# Reading the interface of a minibinder for phosphoribosyl-ATP diphosphatase

The target, phosphoribosyl-ATP diphosphatase: MKSLLADVAGFHQVCDLPVLAKPQFVPERAALRSALLAEECQETVDALARGDMEKIADGLADVIYVAIGTALEFGIPLERVWAEVHRSNMAKVDPVTGKVVKRSDGKVLKPEGWTPPDVLGALAVED

The starting binder, 71 residues long: NRLSDRELRAIERHHRRKLRRLDEEPGGYPSAEIREYLREHFEQVLRKLRRARRAQAAARGEVFDEAEDDQ

Here is the predicted structure of the unmutated complex.
């Protein structure tokens, strides 16, 4: 994660694109970042539909690149947010069985003490 | 941190392809307004990348080639 963040931050710095230190919604950037993300996602979906492995790989990398760029432009501490999401997902594994347990209707059961990702807490942490 | 000339060239080629696609596939975008917004962004990125490459070449006493991507 850190090396990808550094690569995209380097690109933003060269191009005078925003890199914010603290979380902030930036209205004038939202439409552009939405359009960039939507375009890369659609190209990847199209490549998947036609089985084009080269374009799938390229599309996935471009989606990640634009997603990281969006986090940088809005001051989102993406590594910290990712860690919370990953923790909450891995915490769904039942420590007795070593597997995610599902109800008969397919819903994931969470072990005792499971907590959802604390995204607001991740955004509030100061460096 | 500073990108290498090879990295800058790769990013330029990528954005030139994005610009070509705007013209070649205009129906692949939600509206003309969105298409022009993307165009302005890609053109800005290209100007900044070429400026950075020009500055690198000048720092080495080299001549910067203004030619388009050779693909």
């Amino acid at each position: 994660m850190k090396s990808l963040l550094a690569d995209v931050a380097g690109f933003h710095q060269v191009c005078d694109l925003p890199v914010l230190a603290k979380p902030q919604f930036v209205p004038e950037r939202a439409a552009l970042r939405s359009a960039l993300l939507a375009e890369e996602c659609q190209e990847t979906v199209d490549a998947l539909a036609r089985g084009d492995m080269e374009k799938i790989a390229d599309g996935l990398a471009d989606v990640i690149y634009v997603a990281i760029g969006t986090a940088l432009e809005f001051g989102i501490p993406l590594e910290r947010v990712w860690a919370e999401v990953h923790r909450s997902n891995m915490a769904k594994v039942d420590p007795v069985t070593g597997k995610v347990v599902k109800r008969s209707d397919g819903k994931v059961l969470k072990p005792e003490g499971w907590t959802p990702p604390d995204v607001l807490g991740a955004l509030a942490v100061e460096d | 941190n500073r990108l290498s000339d090879r990295e800058l060239r790769a990013i330029e080629r990528h954005h030139r392809r994005k610009l070509r696609r705007l013209d070649e596939e205009p129906g692949g975008y939600p509206s003309a307004e969105i298409r022009e917004y993307l165009r302005e962004h890609f053109e800005q990125v290209l100007r900044k990348l070429r400026r950075a490459r020009r500055a690198q070449a000048a720092a080495r006493g080299e001549v910067f080639d203004e030619a388009e991507d050779d693909q």

The site on the target is mostly helical. Phe11, Val14, Cys15, Leu17, Ala31, Leu32, Ala35 and Leu36 offer a nonpolar surface, while Asp16, Glu39, Glu40 and Glu43 supply negative charge. The binder meets them with two helices and neighboring loops.

All structures here, and all positive, negative and neutral effects, are computed estimates rather than measurements. Each mutant is made from, and compared with, the parent sequence, meaning the best design so far.

## K48H

Problem: What happens when histidine replaces Lys48 in the binder's second helix?

Solution: The predicted effect is neutral, and the parent sequence stays. His48 still rests against target Cys15 and Asp16 but lacks lysine's salt bridge to Asp16. That bridge appears dispensable, although new contacts from binder Gln44 and Val45 to Cys15 may compensate.

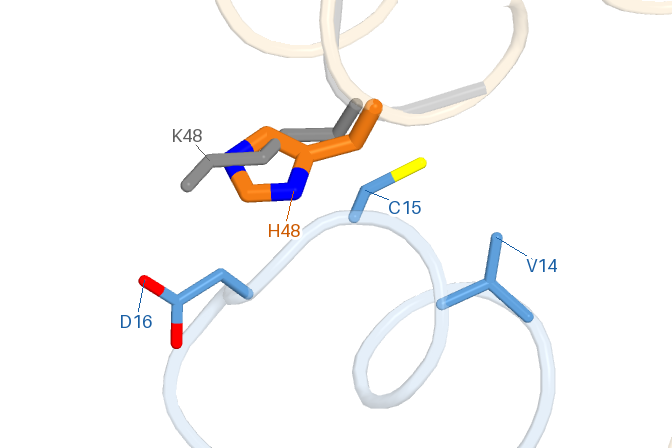
K48H, with the old side chain in gray, the new one in orange, and target Val14, Cys15 and Asp16 in blue. Throughout, dashed lines are the polar contacts of just the one model drawn; the discussion ignores those that don't recur across predictions.

## K18L/L49Q

Problem: How does the binder fare with leucine for Lys18 in its first helix and glutamine for Leu49 in its second?

Solution: The predicted effect is strongly negative. Lys18 pairs with target Glu40 and Glu43 in the parent, and Leu49 lies against Cys15. The mutant cannot be placed reliably, so its contacts are unknown. Removing a complementary charge or making a nonpolar contact polar could each be responsible.

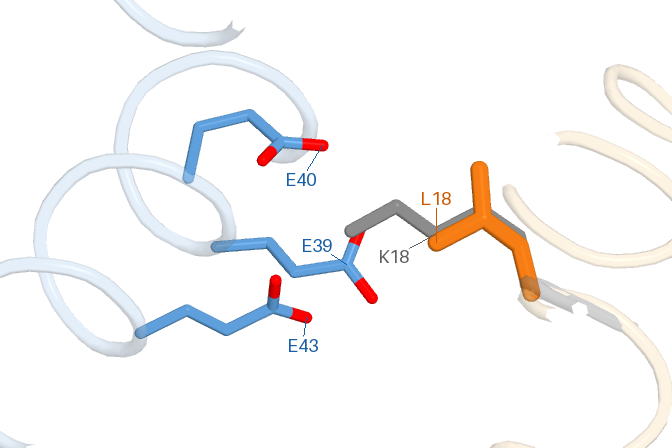
K18L, laid onto the parent's pose, near target Glu39, Glu40 and Glu43.

## Y37L

Problem: What follows from trading Tyr37, in the binder's second helix, for leucine?

Solution: This change has a strongly positive predicted effect, and the mutant becomes the parent sequence. Tyrosine contacts target Ala31, whereas leucine reaches both Ala31 and Leu32. An aliphatic side chain probably fits this nonpolar patch better than a rigid ring. Binder Gln44 and Val45 also gain contacts with target Cys15.

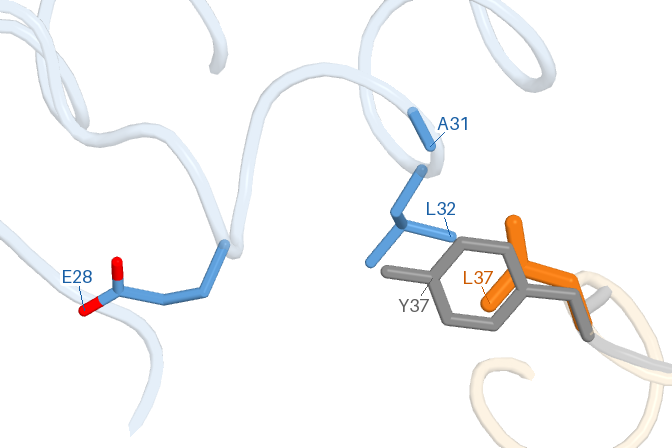
Y37L beside target Glu28, Ala31 and Leu32.

## H14Y/K18R

Problem: In the binder's first helix, His14 becomes tyrosine and Lys18 becomes arginine. What results?

Solution: Together they have a negative predicted effect. Tyr14 turns glancing contacts into a hydrogen bond with target Glu40 and packing against Asp62, while Arg18 keeps the bridges to Glu40 and Glu43. However, binder Arg21 loses a bridge to target Glu39, and binder Val45 leaves Cys15. These losses may outweigh the gains.

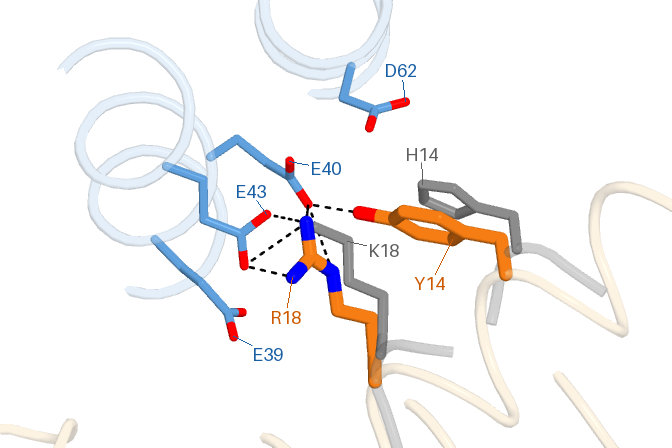
H14Y/K18R among target Glu39, Glu40, Glu43 and Asp62.

## F42Y/Q44H

Problem: What if the binder's second helix takes tyrosine for Phe42 and histidine for Gln44?

Solution: The predicted effect is positive, and both changes enter the parent sequence. Tyr42 preserves the ring's contact with target Leu36 and adds a hydrogen bond to Glu39. His44, like glutamine, bonds to the backbone of target Cys15. The new hydroxyl is a plausible contributor, but neither change is tested alone.

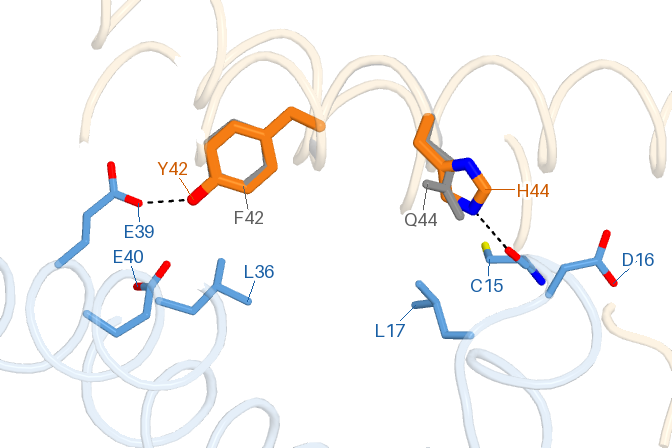
F42Y/Q44H with target Cys15, Asp16, Leu17, Leu36, Glu39 and Glu40.

## I34L/K48T

Problem: How do leucine for Ile34 and threonine for Lys48 work out in the same binder helix?

Solution: For this pair the predicted effect is negative. Leu34 only grazes target Ala35, where isoleucine packs. The short Thr48 keeps target Cys15 but loses Asp16 entirely. Since the tolerated His48 still touches Asp16, reach may matter more than charge here.

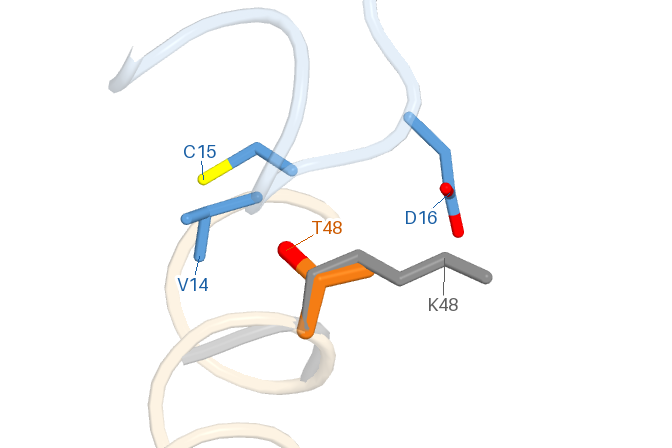
K48T next to target Val14, Cys15 and Asp16.

## H15W/L38W

Problem: Tryptophan replaces both His15 and Leu38, one in each binder helix. What is the outcome?

Solution: A strongly negative predicted effect follows. Trp15 retains the contact with target Phe11. Trp38 stays on target Ala35, bonding to its backbone, but exchanges Leu36 for Glu39. Binder Leu3, Arg21 and Leu37 each lose a packing contact, suggesting that the added bulk disturbs the wider fit.

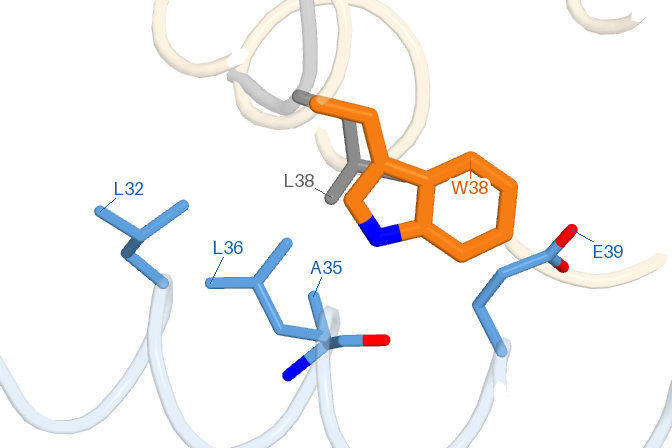
L38W beside target Leu32, Ala35, Leu36 and Glu39.

## I34V

Problem: What does shortening Ile34 to valine do in the binder's second helix?

Solution: Its predicted effect is neutral, so the parent keeps isoleucine. Valine makes only faint contact with target Ala35, implying that close packing there contributes little. This points toward K48T as the likelier cost in I34L/K48T, without proving it.

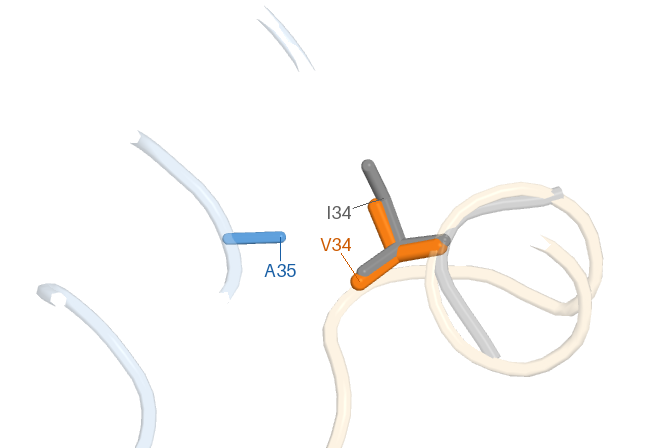
I34V opposite target Ala35.

## V45L/R51L

Problem: Suppose Val45 and Arg51, in the binder's second helix, both become leucine. How does the mutant compare?

Solution: The predicted effect is neutral, and neither change is kept. Leu45 extends valine's contact with target Phe11 to Cys15 and Leu17, while binder Leu3 leaves target Val14. Neither residue at binder position 51 engages the target steadily. Touching more residues does not necessarily improve a design.

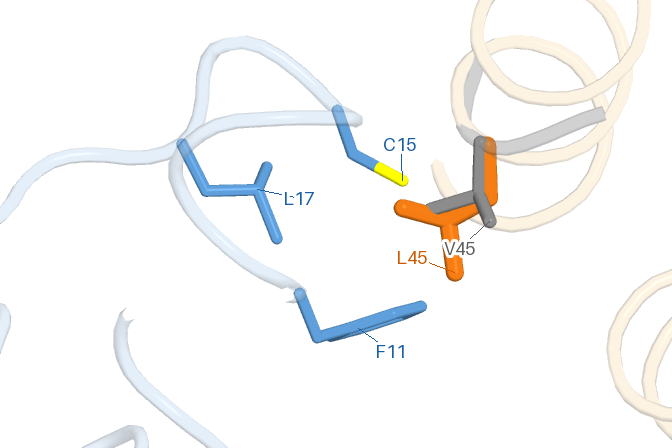
V45L with target Phe11, Cys15 and Leu17.

## Y29V

Problem: What comes of putting valine in place of Tyr29, in the loop between the binder's helices?

Solution: The change is neutral in predicted effect and is not retained. Valine gives up tyrosine's packing and hydrogen bond with target Glu39. Meanwhile, binder His14 and Lys18 gain polar contacts with target Asp62, which may offset the loss.

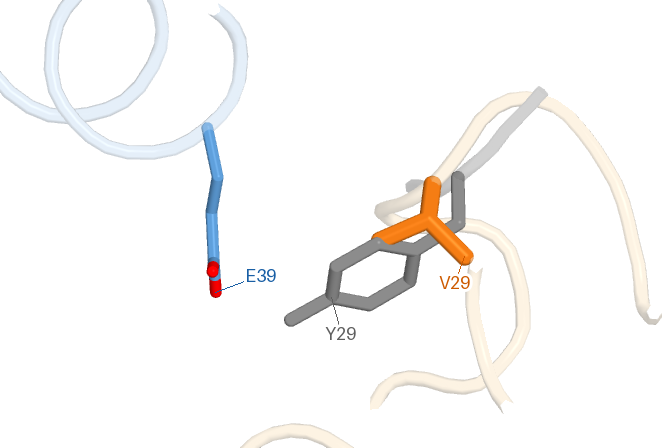
Y29V near target Glu39.

## Y42H/A52F

Problem: Along the binder's second helix, Tyr42 becomes histidine and Ala52 becomes phenylalanine. What happens?

Solution: The net predicted effect is neutral, leaving the parent in place. His42 merely brushes target Leu36 and Glu39, both of which tyrosine engages. Phe52 settles against target Val14, which alanine scarcely reaches. A loss and a gain may be cancelling.

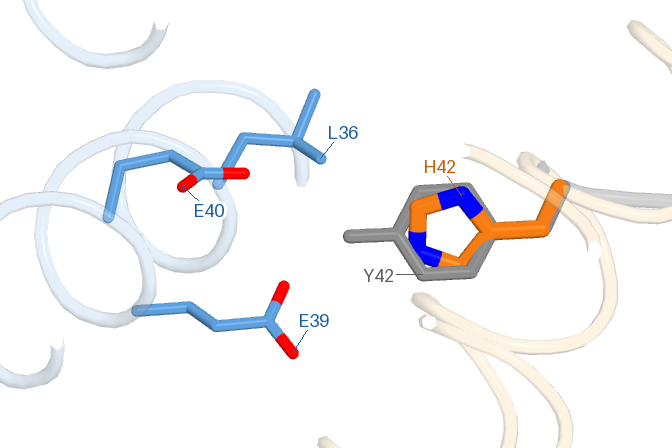
Y42H beside target Leu36, Glu39 and Glu40.

## Y42V/V45M

Problem: How does that binder helix fare with valine for Tyr42 and methionine for Val45?

Solution: Here the predicted effect is strongly negative. Val42 loses both the packing on target Leu36 and the bond to Glu39. Met45 adds target Cys15 and Leu17 to the Phe11 contact, as the tolerated Leu45 does. The missing ring is therefore the likelier cause, though methionine may contribute.

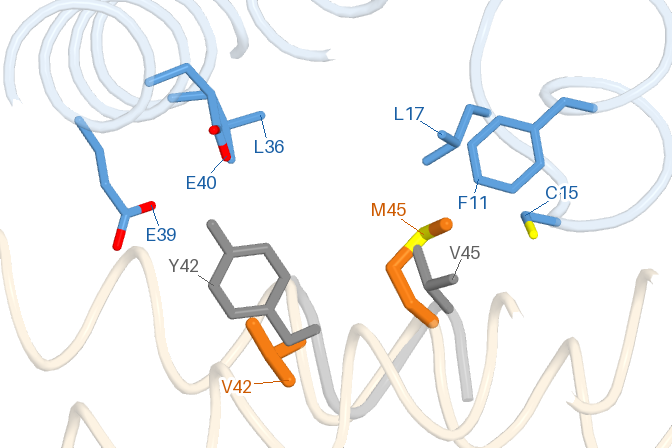
Y42V/V45M with target Phe11, Cys15, Leu17, Leu36, Glu39 and Glu40.

## N1H/L37F

Problem: What if histidine replaces Asn1 at the binder's amino terminus and phenylalanine replaces Leu37 in its second helix?

Solution: The mutant shows a negative predicted effect. His1 gains a backbone hydrogen bond with target Gln13, where Asn1 only skims Gly10. Phe37 keeps target Ala31 and Leu32. These contacts do not explain the decline, although it agrees with a preference for leucine over a ring at binder position 37.

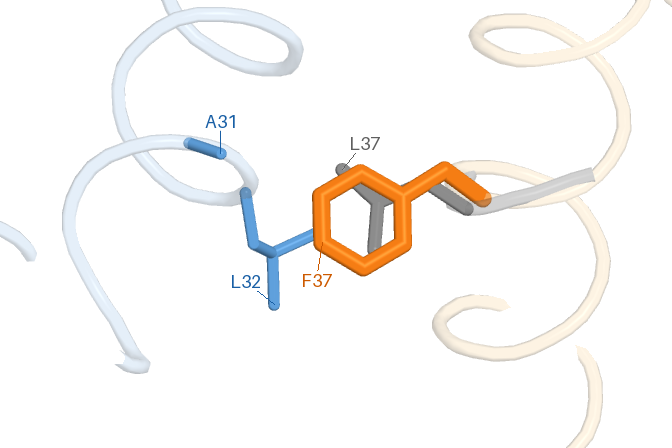
L37F against target Ala31 and Leu32.

## R21K/L37M

Problem: Binder Arg21, in the first helix, becomes lysine, and Leu37, in the second, becomes methionine. What results?

Solution: With a neutral predicted effect, the parent sequence stands. Lys21 preserves the packing and salt bridge with target Glu43, and Met37 still covers Ala31 and Leu32. Another positive charge and another nonaromatic, nonpolar chain seem able to do the same jobs.

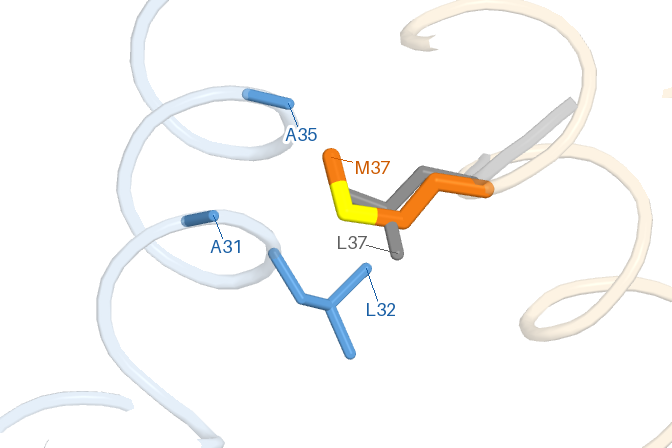
L37M with target Ala31, Leu32 and Ala35.

## H14K/H41I

Problem: What follows when the binder takes lysine for His14 in its first helix and isoleucine for His41 in its second?

Solution: The predicted effect is negative. Lys14 bridges to target Asp58 and Asp62, where histidine hardly reaches Asp62. Ile41 keeps target Leu32 and Leu36 but loses Leu17, and binder Tyr29 and Tyr42 lose their hydrogen bonds to target Glu39. The new charge pairs apparently cannot make up for these losses.

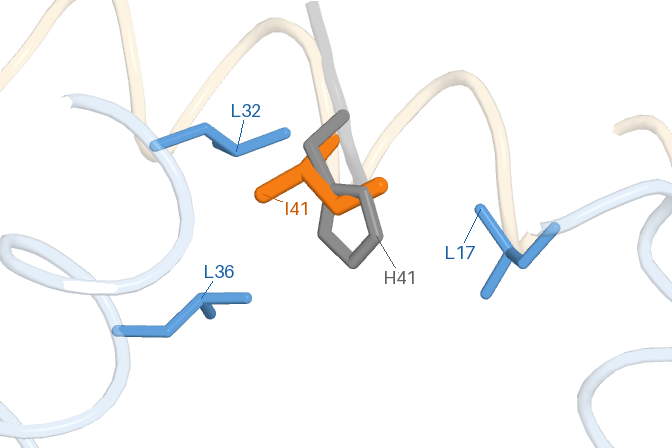
H41I among target Leu17, Leu32 and Leu36.

## V45Y/K48N

Problem: How do tyrosine for Val45 and asparagine for Lys48 perform in the binder's second helix?

Solution: Their predicted effect is strongly negative. Tyr45 spreads from target Phe11 to Cys15 and Leu17, while Asn48 holds Cys15 but loses Asp16. The ring may crowd a space that accepts leucine, and asparagine may share threonine's short reach. The two contributions cannot be separated.

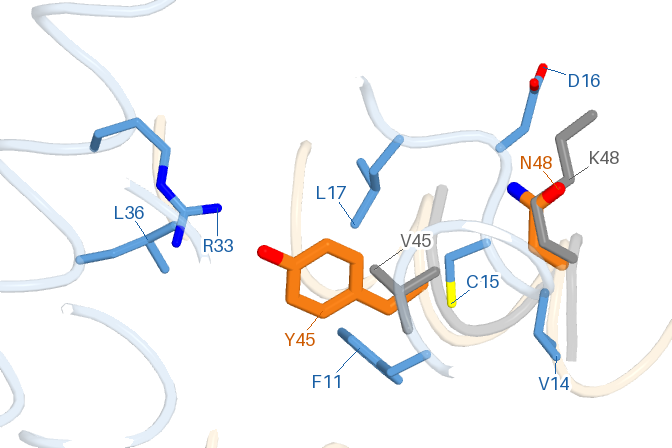
V45Y/K48N with target residues including Phe11, Cys15, Asp16 and Leu17.

## G28F/L49I

Problem: What happens with phenylalanine for Gly28 in the binder's connecting loop and isoleucine for Leu49 in its second helix?

Solution: The pair has a positive predicted effect and joins the parent sequence. Glycine makes no lasting contact, but Phe28 lies against target Gln42 and Glu43, perhaps along their side-chain carbons. Ile49 keeps target Cys15, and binder Lys18 gains a bridge to target Glu39. The added ring is a plausible reason, although neither change is isolated.

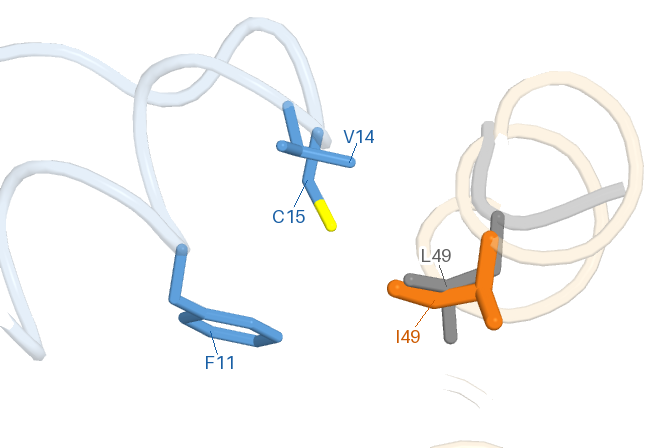
L49I beside target Phe11, Val14 and Cys15.

## The best design: G28F/Y37L/F42Y/Q44H/L49I

The overall best sequence: NRLSDRELRAIERHHRRKLRRLDEEPGFYPSAEIRELLREHYEHVLRKIRRARRAQAAARGEVFDEAEDDQ

Relative to the start, the combined predicted effect is strongly positive, and the interface is modelled with confidence.

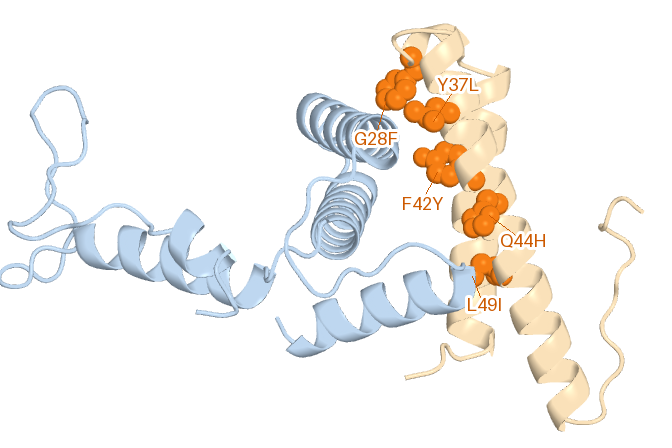
The whole final complex, with the target in pale blue, the binder in pale orange, and side chains that differ from the start as orange spheres.

## What this target wants from a binder

The predictions favor a helix that covers the target's nonpolar surface with moderately sized side chains. The clearest preference is at binder position 37, where leucine or methionine suits target Ala31 and Leu32. Binder Leu38 and His41 continue the packing around target Leu36, while valine or leucine at 45 and isoleucine or leucine at 49 cover the patch formed by target Phe11 and Cys15. Binder Leu3, Ile11 and His15 also gather around Phe11.

The favored designs place positive charges at binder positions 18 and 21, facing the target's glutamates. They carry a ring at 42, with tyrosine reaching both target Leu36 and Glu39, a hydrogen-bonding residue at 44 for the backbone of target Cys15, and a side chain at 48 long enough to meet target Asp16. Phenylalanine at binder position 28 may usefully extend the interface.

The predictions argue against aromatic rings at binder position 37. From paired changes, and so less certainly, they also discourage tryptophans at 15 and 38, tyrosine at 45, isoleucine at 41, short side chains at 42 or 48, and losing the charge at 18 while making 49 polar.